A binder for this site on the Rieske 2Fe-2S domain-containing protein from Xanthobacter autotrophicus has two kinds of chemistry to satisfy. The target's strands present greasy side chains, while the neighboring loops are rich in polar groups that give up water when covered.

Target sequence: MFTRVCKAETVPEGGMRLVIADSHLIVLAWPDNAEEMKAFQGVCPHSNTPLNEAEFDGTIITCPLHYWTWDLNSGDPVEPQECPLAQYPVKVEDGIVYIDTEGVTPLFAAP

The starting design is a 65-residue helical minibinder: GSEKEKIEEILKEAEKMLKEKYGENEQYEELKKQSRKVIKNLAPYFKKENVGKMLDQIFKVLAEQ

Predicted starting complex, target first:
């Protein structure tokens, strides 16, 4: 079920913002060349820390602890990492972001 | 139970950090309530060395929302 989260204008173009929806920590991103907003787990699957302080260059997000990286167009890890960021369904209607957390479980790398 | 004890310790630390940062007011009470849910959901994944960082960043997200 889609839940209202925030105004779309609060997510920078070419940037990202962390939000909480239904107790899930989520990164909302608007990658430089994306036609639509993206939503992924907001916790690093390696360090288990939130990605608030991650660097995002408009395509690649980098966790600052061990420098694991992901392409935020797809959530795919950049080699040699193999654990992706779980993706949440997201939509924008009338300038409002909605996220569906149902059935999505954050992914974590093995210890 | 060690899992219940872990959650209780994290919640106690969260309350302490919120009181120190915001004082005891309506904002403090609302953040405490909202963070409790997120903390319980993420508790299985908290690493001991990262609890303070995790809590600080959760509070920042909630406060901005």
């Amino acid at each position: 079920m889609f839940t209202r989260v925030c105004k779309a204008e609060t997510v920078p173009e070419g940037g990202m913002r962390l939000v909480i929806a239904d107790s899930h920590l989520i990164v909302l991103a608007w990658p430089d060349n994306a036609e639509e907003m993206k939503a992924f787990q907001g916790v690093c699957p390696h360090s288990n820390t939130p990605l608030n302080e991650a660097e995002f260059d408009g395509t690649i997000i980098t966790c600052p602890l061990h420098y694991w990286t992901w392409d935020l167009n797809s959530g795919d890890p950049v080699e040699p990492q193999e654990c992706p960021l779980a993706q949440y369904p997201v939509k924008v209607e009338d300038g409002i972001v909605y996220i569906d957390t149902e059935g999505v479980t954050p992914l974590f790398a093995a210890p | 139970g060690s899992e219940k004890e872990k959650i209780e310790e994290i919640l106690k630390e969260a309350e302490k950090m919120l009181k120190e940062k915001y004082g005891e007011n309506e904002q403090y009470e609302e953040l405490k309530k909202q963070s409790r849910k997120v903390i319980k959901n993420l508790a299985p994944y908290f690493k001991k060395e990262n609890v303070g960082k995790m809590l600080d960043q959760i509070f920042k997200v909630l406060a901005e929302q």

At the outset, the binder's third helix runs from target T49 and P50 to the strand bearing L18, V19 and I20. Its second helix and the following loop reach target S23, H46, N48 and F108. Each design makes one or two swaps in the incumbent, the best binder so far, and is compared with it. All structures and outcomes here are computed predictions, not measurements.

What does V61W+Q65S do to the starting design?

Result: Predicted affinity is far lower, and the start remains the incumbent. Binder V61 sits against target L18, V19, I20 and L25, while binder Q65 touches V19 and I20 and hydrogen-bonds to the I20 backbone. The variant cannot be placed reliably, so its contacts are unknown. Tryptophan may crowd the strand, or serine may fall short of it.

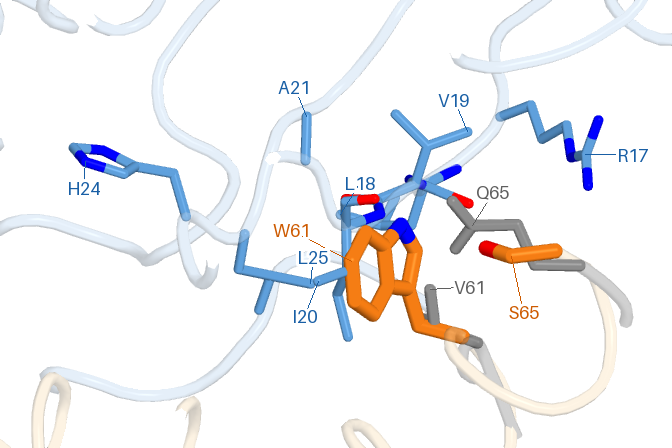
V61W+Q65S laid onto the earlier pose near target L18, V19, I20 and L25, with old side chains gray, new ones orange and target residues blue. Each close-up shows one of several predicted models, with close polar atoms joined by dashes; the description keeps to bonds found in a majority of the models.

How does F46M+N50M fare?

Result: Computed binding goes up, and this becomes the incumbent. Binder F46 has no consistent partner, whereas M46 grazes target N48. Binder M50 keeps the contact with target T49 but gives up asparagine's hydrogen bond to the S47 backbone. Binder N41, K47 and Q57 also shed contacts. Flexible methionines may fit the loop better, but the contacts do not explain the gain.

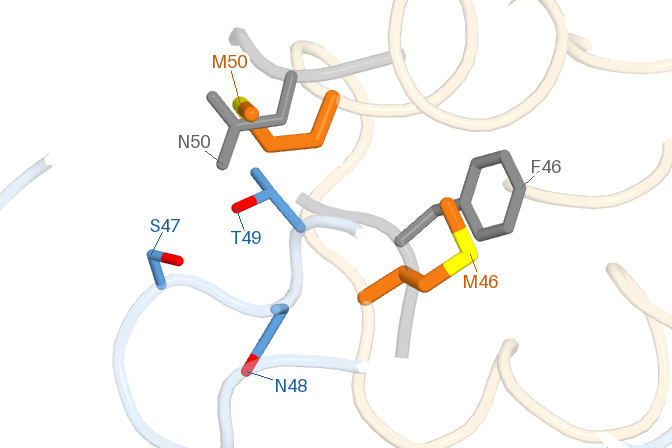
F46M+N50M beside target S47, N48 and T49.

What happens with M50W+L62E?

Result: The pair is predicted to destabilize the complex severely and is dropped. In the incumbent, binder M50 rests on target T49 and binder L62 on target I20. No dependable pose emerges for the variant. A bulky ring at the loop or a charge against isoleucine could each be responsible.

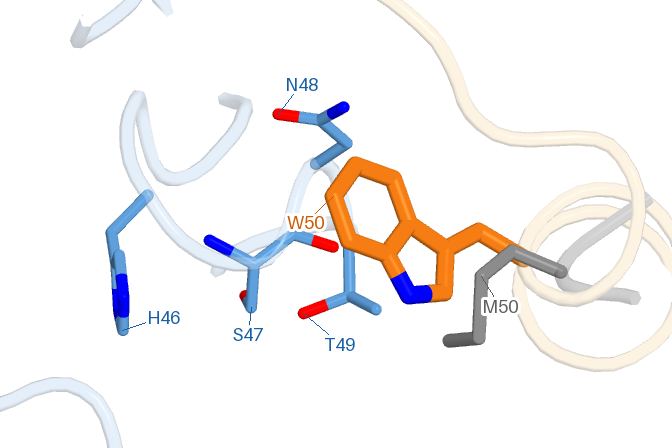
M50W laid onto the earlier pose, with target H46, S47, N48 and T49.

What is the effect of Q65L alone?

Result: Predicted affinity is lower, so glutamine stays. Binder Q65 touches target V19 and hydrogen-bonds to the I20 backbone, while leucine only brushes target V5 and R17. Even a greasy strand has polar backbone groups, and a hydrocarbon side chain cannot pair with them, which probably contributes to the loss.

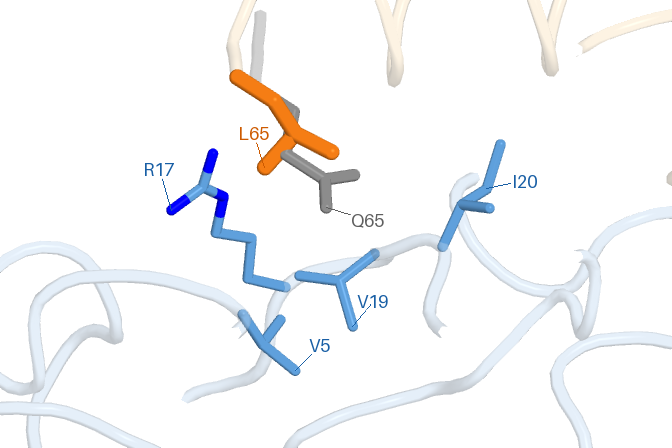
Q65L with target V5, R17, V19 and I20.

What about Q34A, in the second helix?

Result: Computed binding is essentially unchanged, and the incumbent keeps its place. Neither glutamine nor alanine at binder position 34 makes a lasting contact with the target, so trimming this side chain seems to take nothing from the interface.

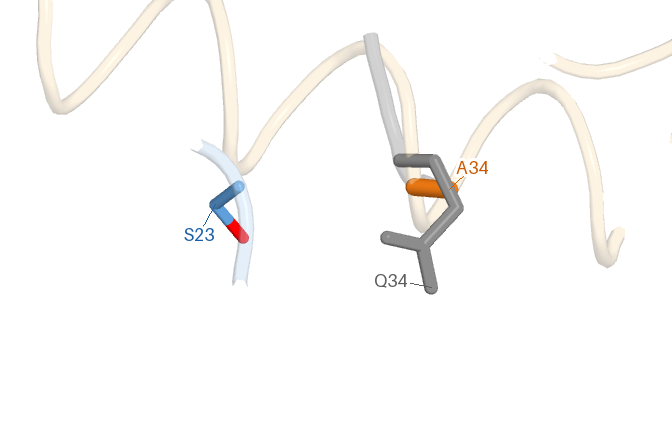
Q34A with target S23.

How does the complex respond to I58R+Q65M?

Result: These swaps are predicted to impair binding greatly, and neither is kept. Binder I58 lies against target I20, and binder Q65 bonds to that residue's backbone. The variant's placement is too uncertain to read. Arginine would bring a charge to a nonpolar spot, and methionine lacks glutamine's amide, so both are plausible causes.

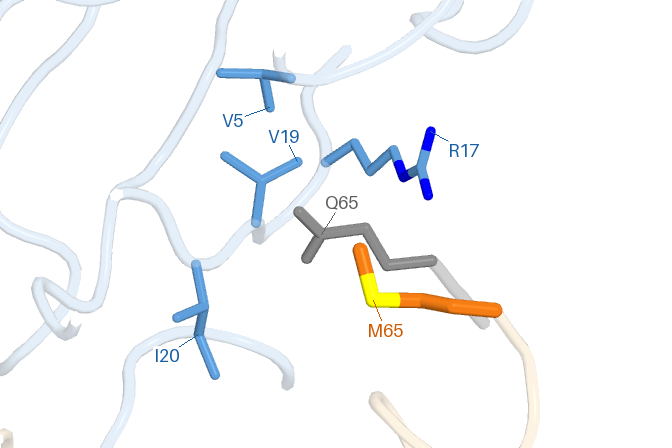
Q65M laid onto the earlier pose, with target V5, R17, V19 and I20.

What comes of L42A+V61F?

Result: Computed binding goes down, and the incumbent stands. Binder L42 leans on target V43, whereas alanine only skims target F108. Binder F61 retains target V19 and I20 but loses L18. Binder E64 gains a salt bridge to target R17 and Q57 reaches L18, yet Q57 loses its bond to N52, L62 leaves I20 and Q65 leaves V19. The ring may be displacing its neighbors, though the shortened side chain at 42 could also matter.

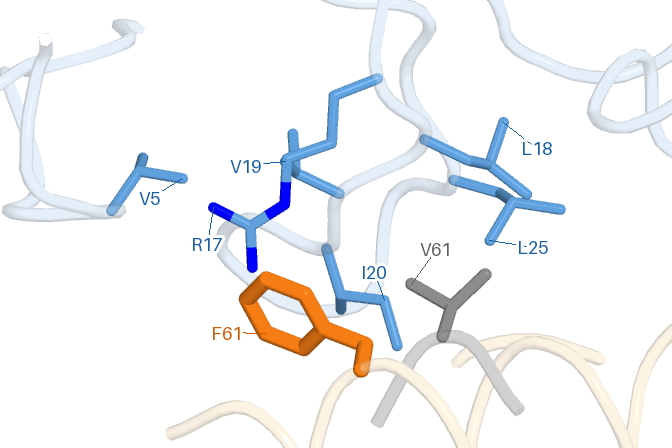
V61F with target R17, L18, V19, I20 and L25.

Where does M46E+Q57M lead?

Result: The pair is predicted to be harmful and is set aside. Binder E46 loses methionine's light touch on target N48. Binder M57 keeps target P50 and N52 and adds L18, but forfeits glutamine's hydrogen bond to N52. The whole binder shifts, and its Y45 parts from target N48 and F108. That movement may be the cost, but it cannot be assigned to either swap.

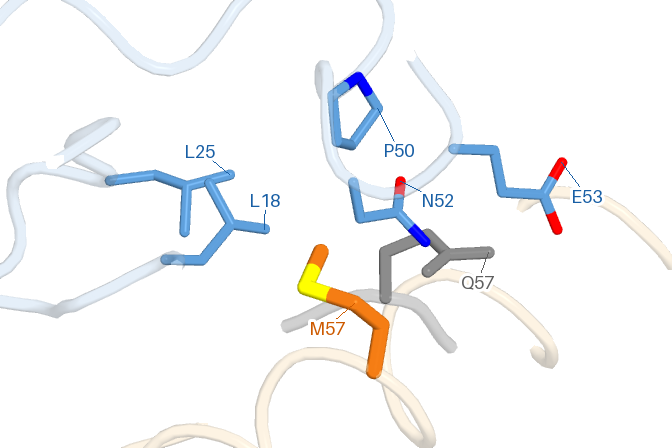
Q57M with target L18, L25, P50, N52 and E53.

What does K6R+M54L bring?

Result: Predicted affinity is higher, and both swaps are carried forward. Binder position 6, in the first helix, has no regular target contact before or after. Binder M54 touches target P50, and L54 covers both P50 and N48. Binder K47 gains contact with N48, including a backbone hydrogen bond, while Q57 moves from target N52 toward L18. Location makes leucine the likelier contributor, although this pair cannot establish that.

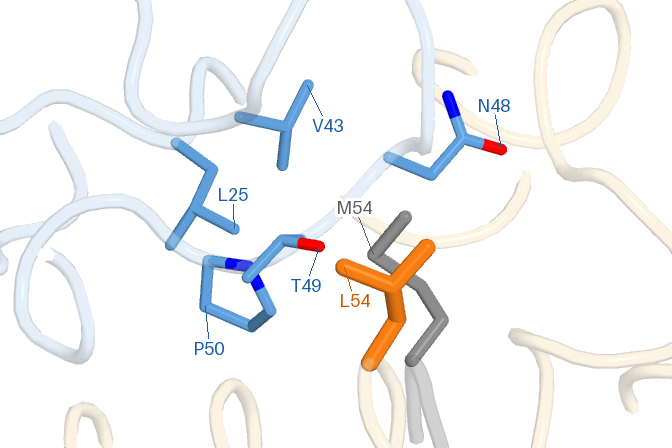
M54L with target L25, V43, N48, T49 and P50.

What follows from I58A+E64A?

Result: The swaps are predicted to improve binding, giving a new incumbent. Binder position 58 is only lightly in touch with target I20 both before and after, as is binder position 64 with target R17. Binder K47 loses some contact with target N48. The contacts leave the gain unexplained, though alanine favors helices and may suit positions where a larger side chain does little.

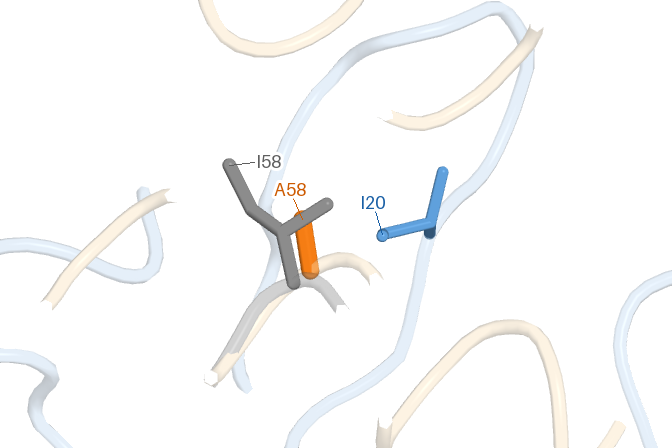
I58A beside target I20.

How does M50L+Q65R compare?

Result: Computed binding drops sharply, and the pair is discarded. Binder L50 meets target N48 just as M50 does in the incumbent. Binder R65 preserves the hydrogen bond to the target I20 backbone but loses V19, and binder L42 picks up target V43. Such modest changes do not account for so large a fall. They do show that keeping this hydrogen bond is no guarantee.

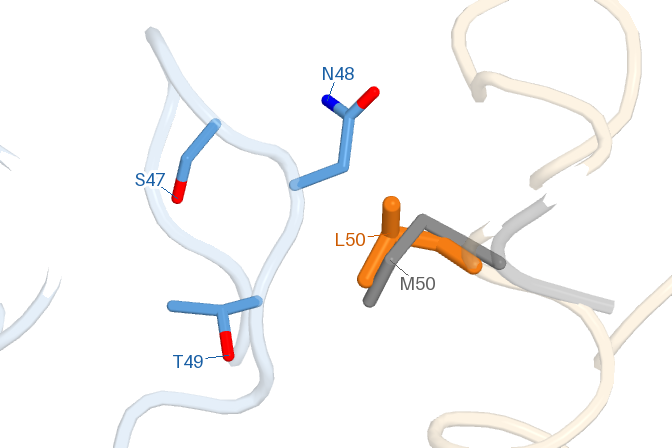
M50L with target S47, N48 and T49.

What if L54M restores the original residue?

Result: The reversal is predicted to destabilize the complex, so leucine remains. Binder M54 keeps target P50 and adds V43, while binder M50 gains T49 and Q57 gains N52. However, binder K47 loses its hydrogen bonds to target H46 and N48, and binder K53 its salt bridge to target E53. This lone swap supports leucine at 54, perhaps because its compact shape lets those polar pairs form.

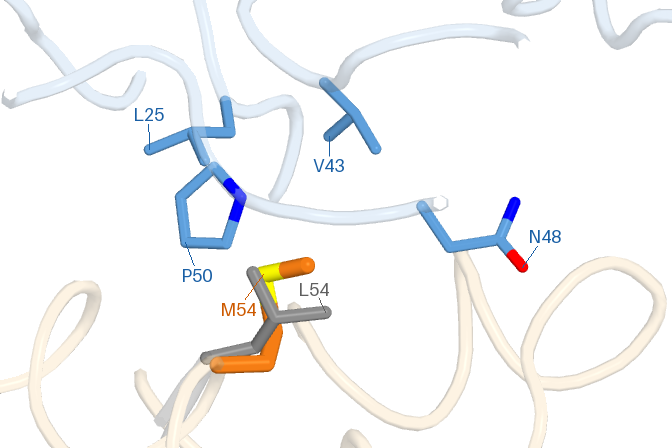
L54M with target L25, V43, N48 and P50.

What does Q57V do?

Result: Valine is predicted to stabilize the complex and joins the incumbent. Binder Q57 lies against target L18 and P50, and V57 against P50 and N52. Binder L42 now reaches target P106, and binder M46 and K47 settle against N48, although the salt bridge from binder K53 to target E53 goes. A short nonpolar side chain plausibly suits the proline ring and lets the binder seat more closely.

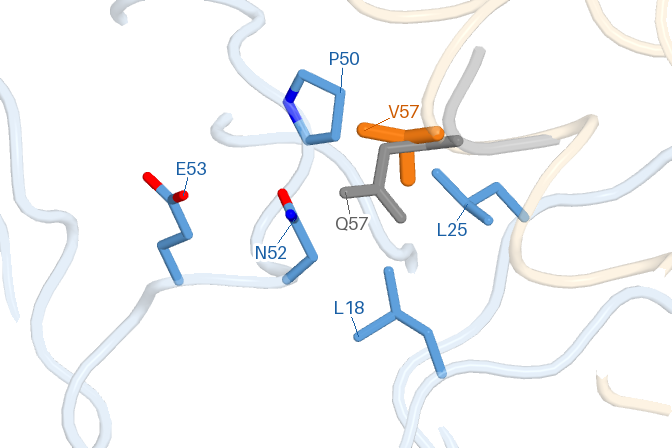
Q57V with target L18, L25, P50, N52 and E53.

How does L42I turn out?

Result: Predicted affinity is lower, and leucine is retained. Binder L42 sits against target P106, but isoleucine makes only glancing contact with P106 and V43, and binder M46 loses target N48. The two side chains are isomers, so shape is the likely issue: isoleucine branches nearer the backbone and may fill this space less well.

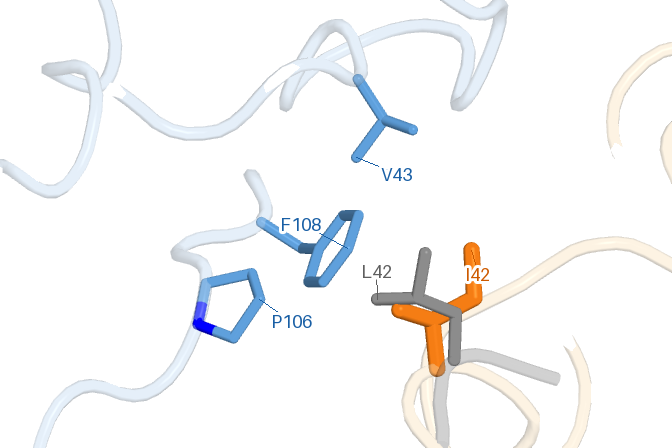
L42I with target V43, P106 and F108.

What is the outcome of L42S+L62Y?

Result: The combination is predicted to be very harmful and is not adopted. Binder S42 touches target V43 in place of P106, while binder Y62 meets target I20 as leucine does. A small polar residue may cover the nonpolar patch poorly, and tyrosine may fit awkwardly, but their effects cannot be separated.

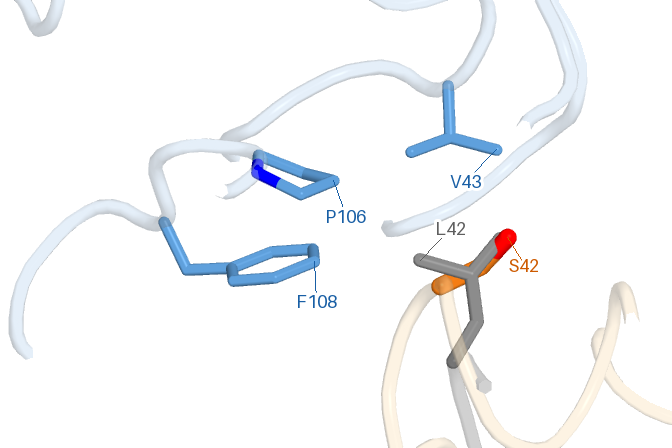
L42S with target V43, P106 and F108.

What happens with K47S?

Result: Computed binding goes down steeply, so lysine stays. Binder K47 hydrogen-bonds to the target H46 backbone, bonds to N48 through its own backbone, and lies along N48. Serine sustains none of this. Binder L42 slips from target P106 to V43, and new contacts from binder Y45 to N48 and Q65 to V5 do not compensate. Lysine's reach and charged tip probably anchor this loop.

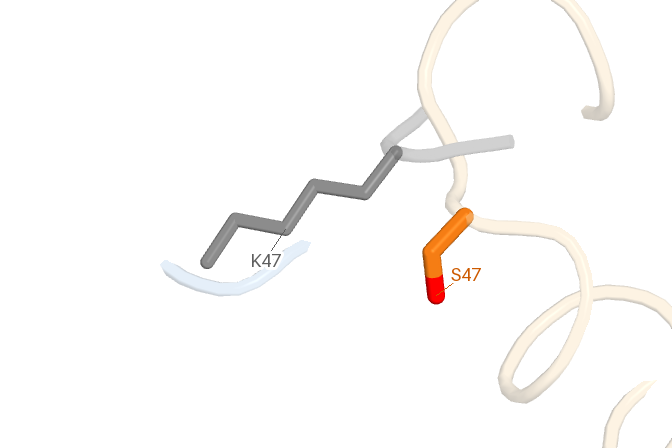
K47S with the old binder laid onto the new pose, where no target residue is near enough to be drawn.

The best design overall carries K6R+F46M+N50M+M54L+Q57V+I58A+E64A. Its predicted affinity is far higher than that of the start, and its interface is modelled with confidence.

Final sequence: GSEKERIEEILKEAEKMLKEKYGENEQYEELKKQSRKVIKNLAPYMKKEMVGKLLDVAFKVLAAQ

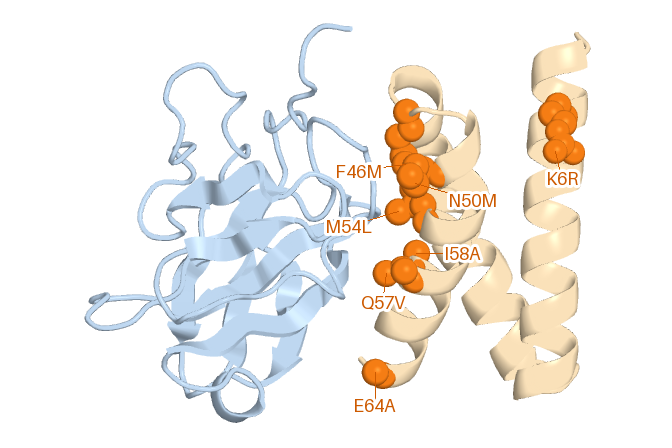
The final complex, with the target pale blue, the binder pale orange and side chains that differ from the start as orange spheres.

The predictions favor moderately sized nonpolar side chains held between polar anchors. At the target's L18 to I20 strand, binder V61 and L62 supply the nonpolar cover, helped by V38, while Q65 bonds to the backbone. At the target's H46 to N52 loop, the favored set is lysine at binder position 47 for hydrogen bonding, with leucine at 54 and valine at 57 against target P50. Binder L42 covers target P106, and Y45 covers F108. Methionines at 46 and 50 and alanines at 58 and 64 are also favored, though they are tested only as pairs.

The clearest things to avoid are serine at binder position 47, leucine at 65, isoleucine at 42 and methionine at 54, each predicted to impair binding on its own. Aromatic rings at 50, 61 or 62 and charges at 46, 58 or 62 also deserve caution, though that evidence comes from paired swaps. Here the predictions appear to reward a close fit that preserves the polar anchors more than they reward added bulk.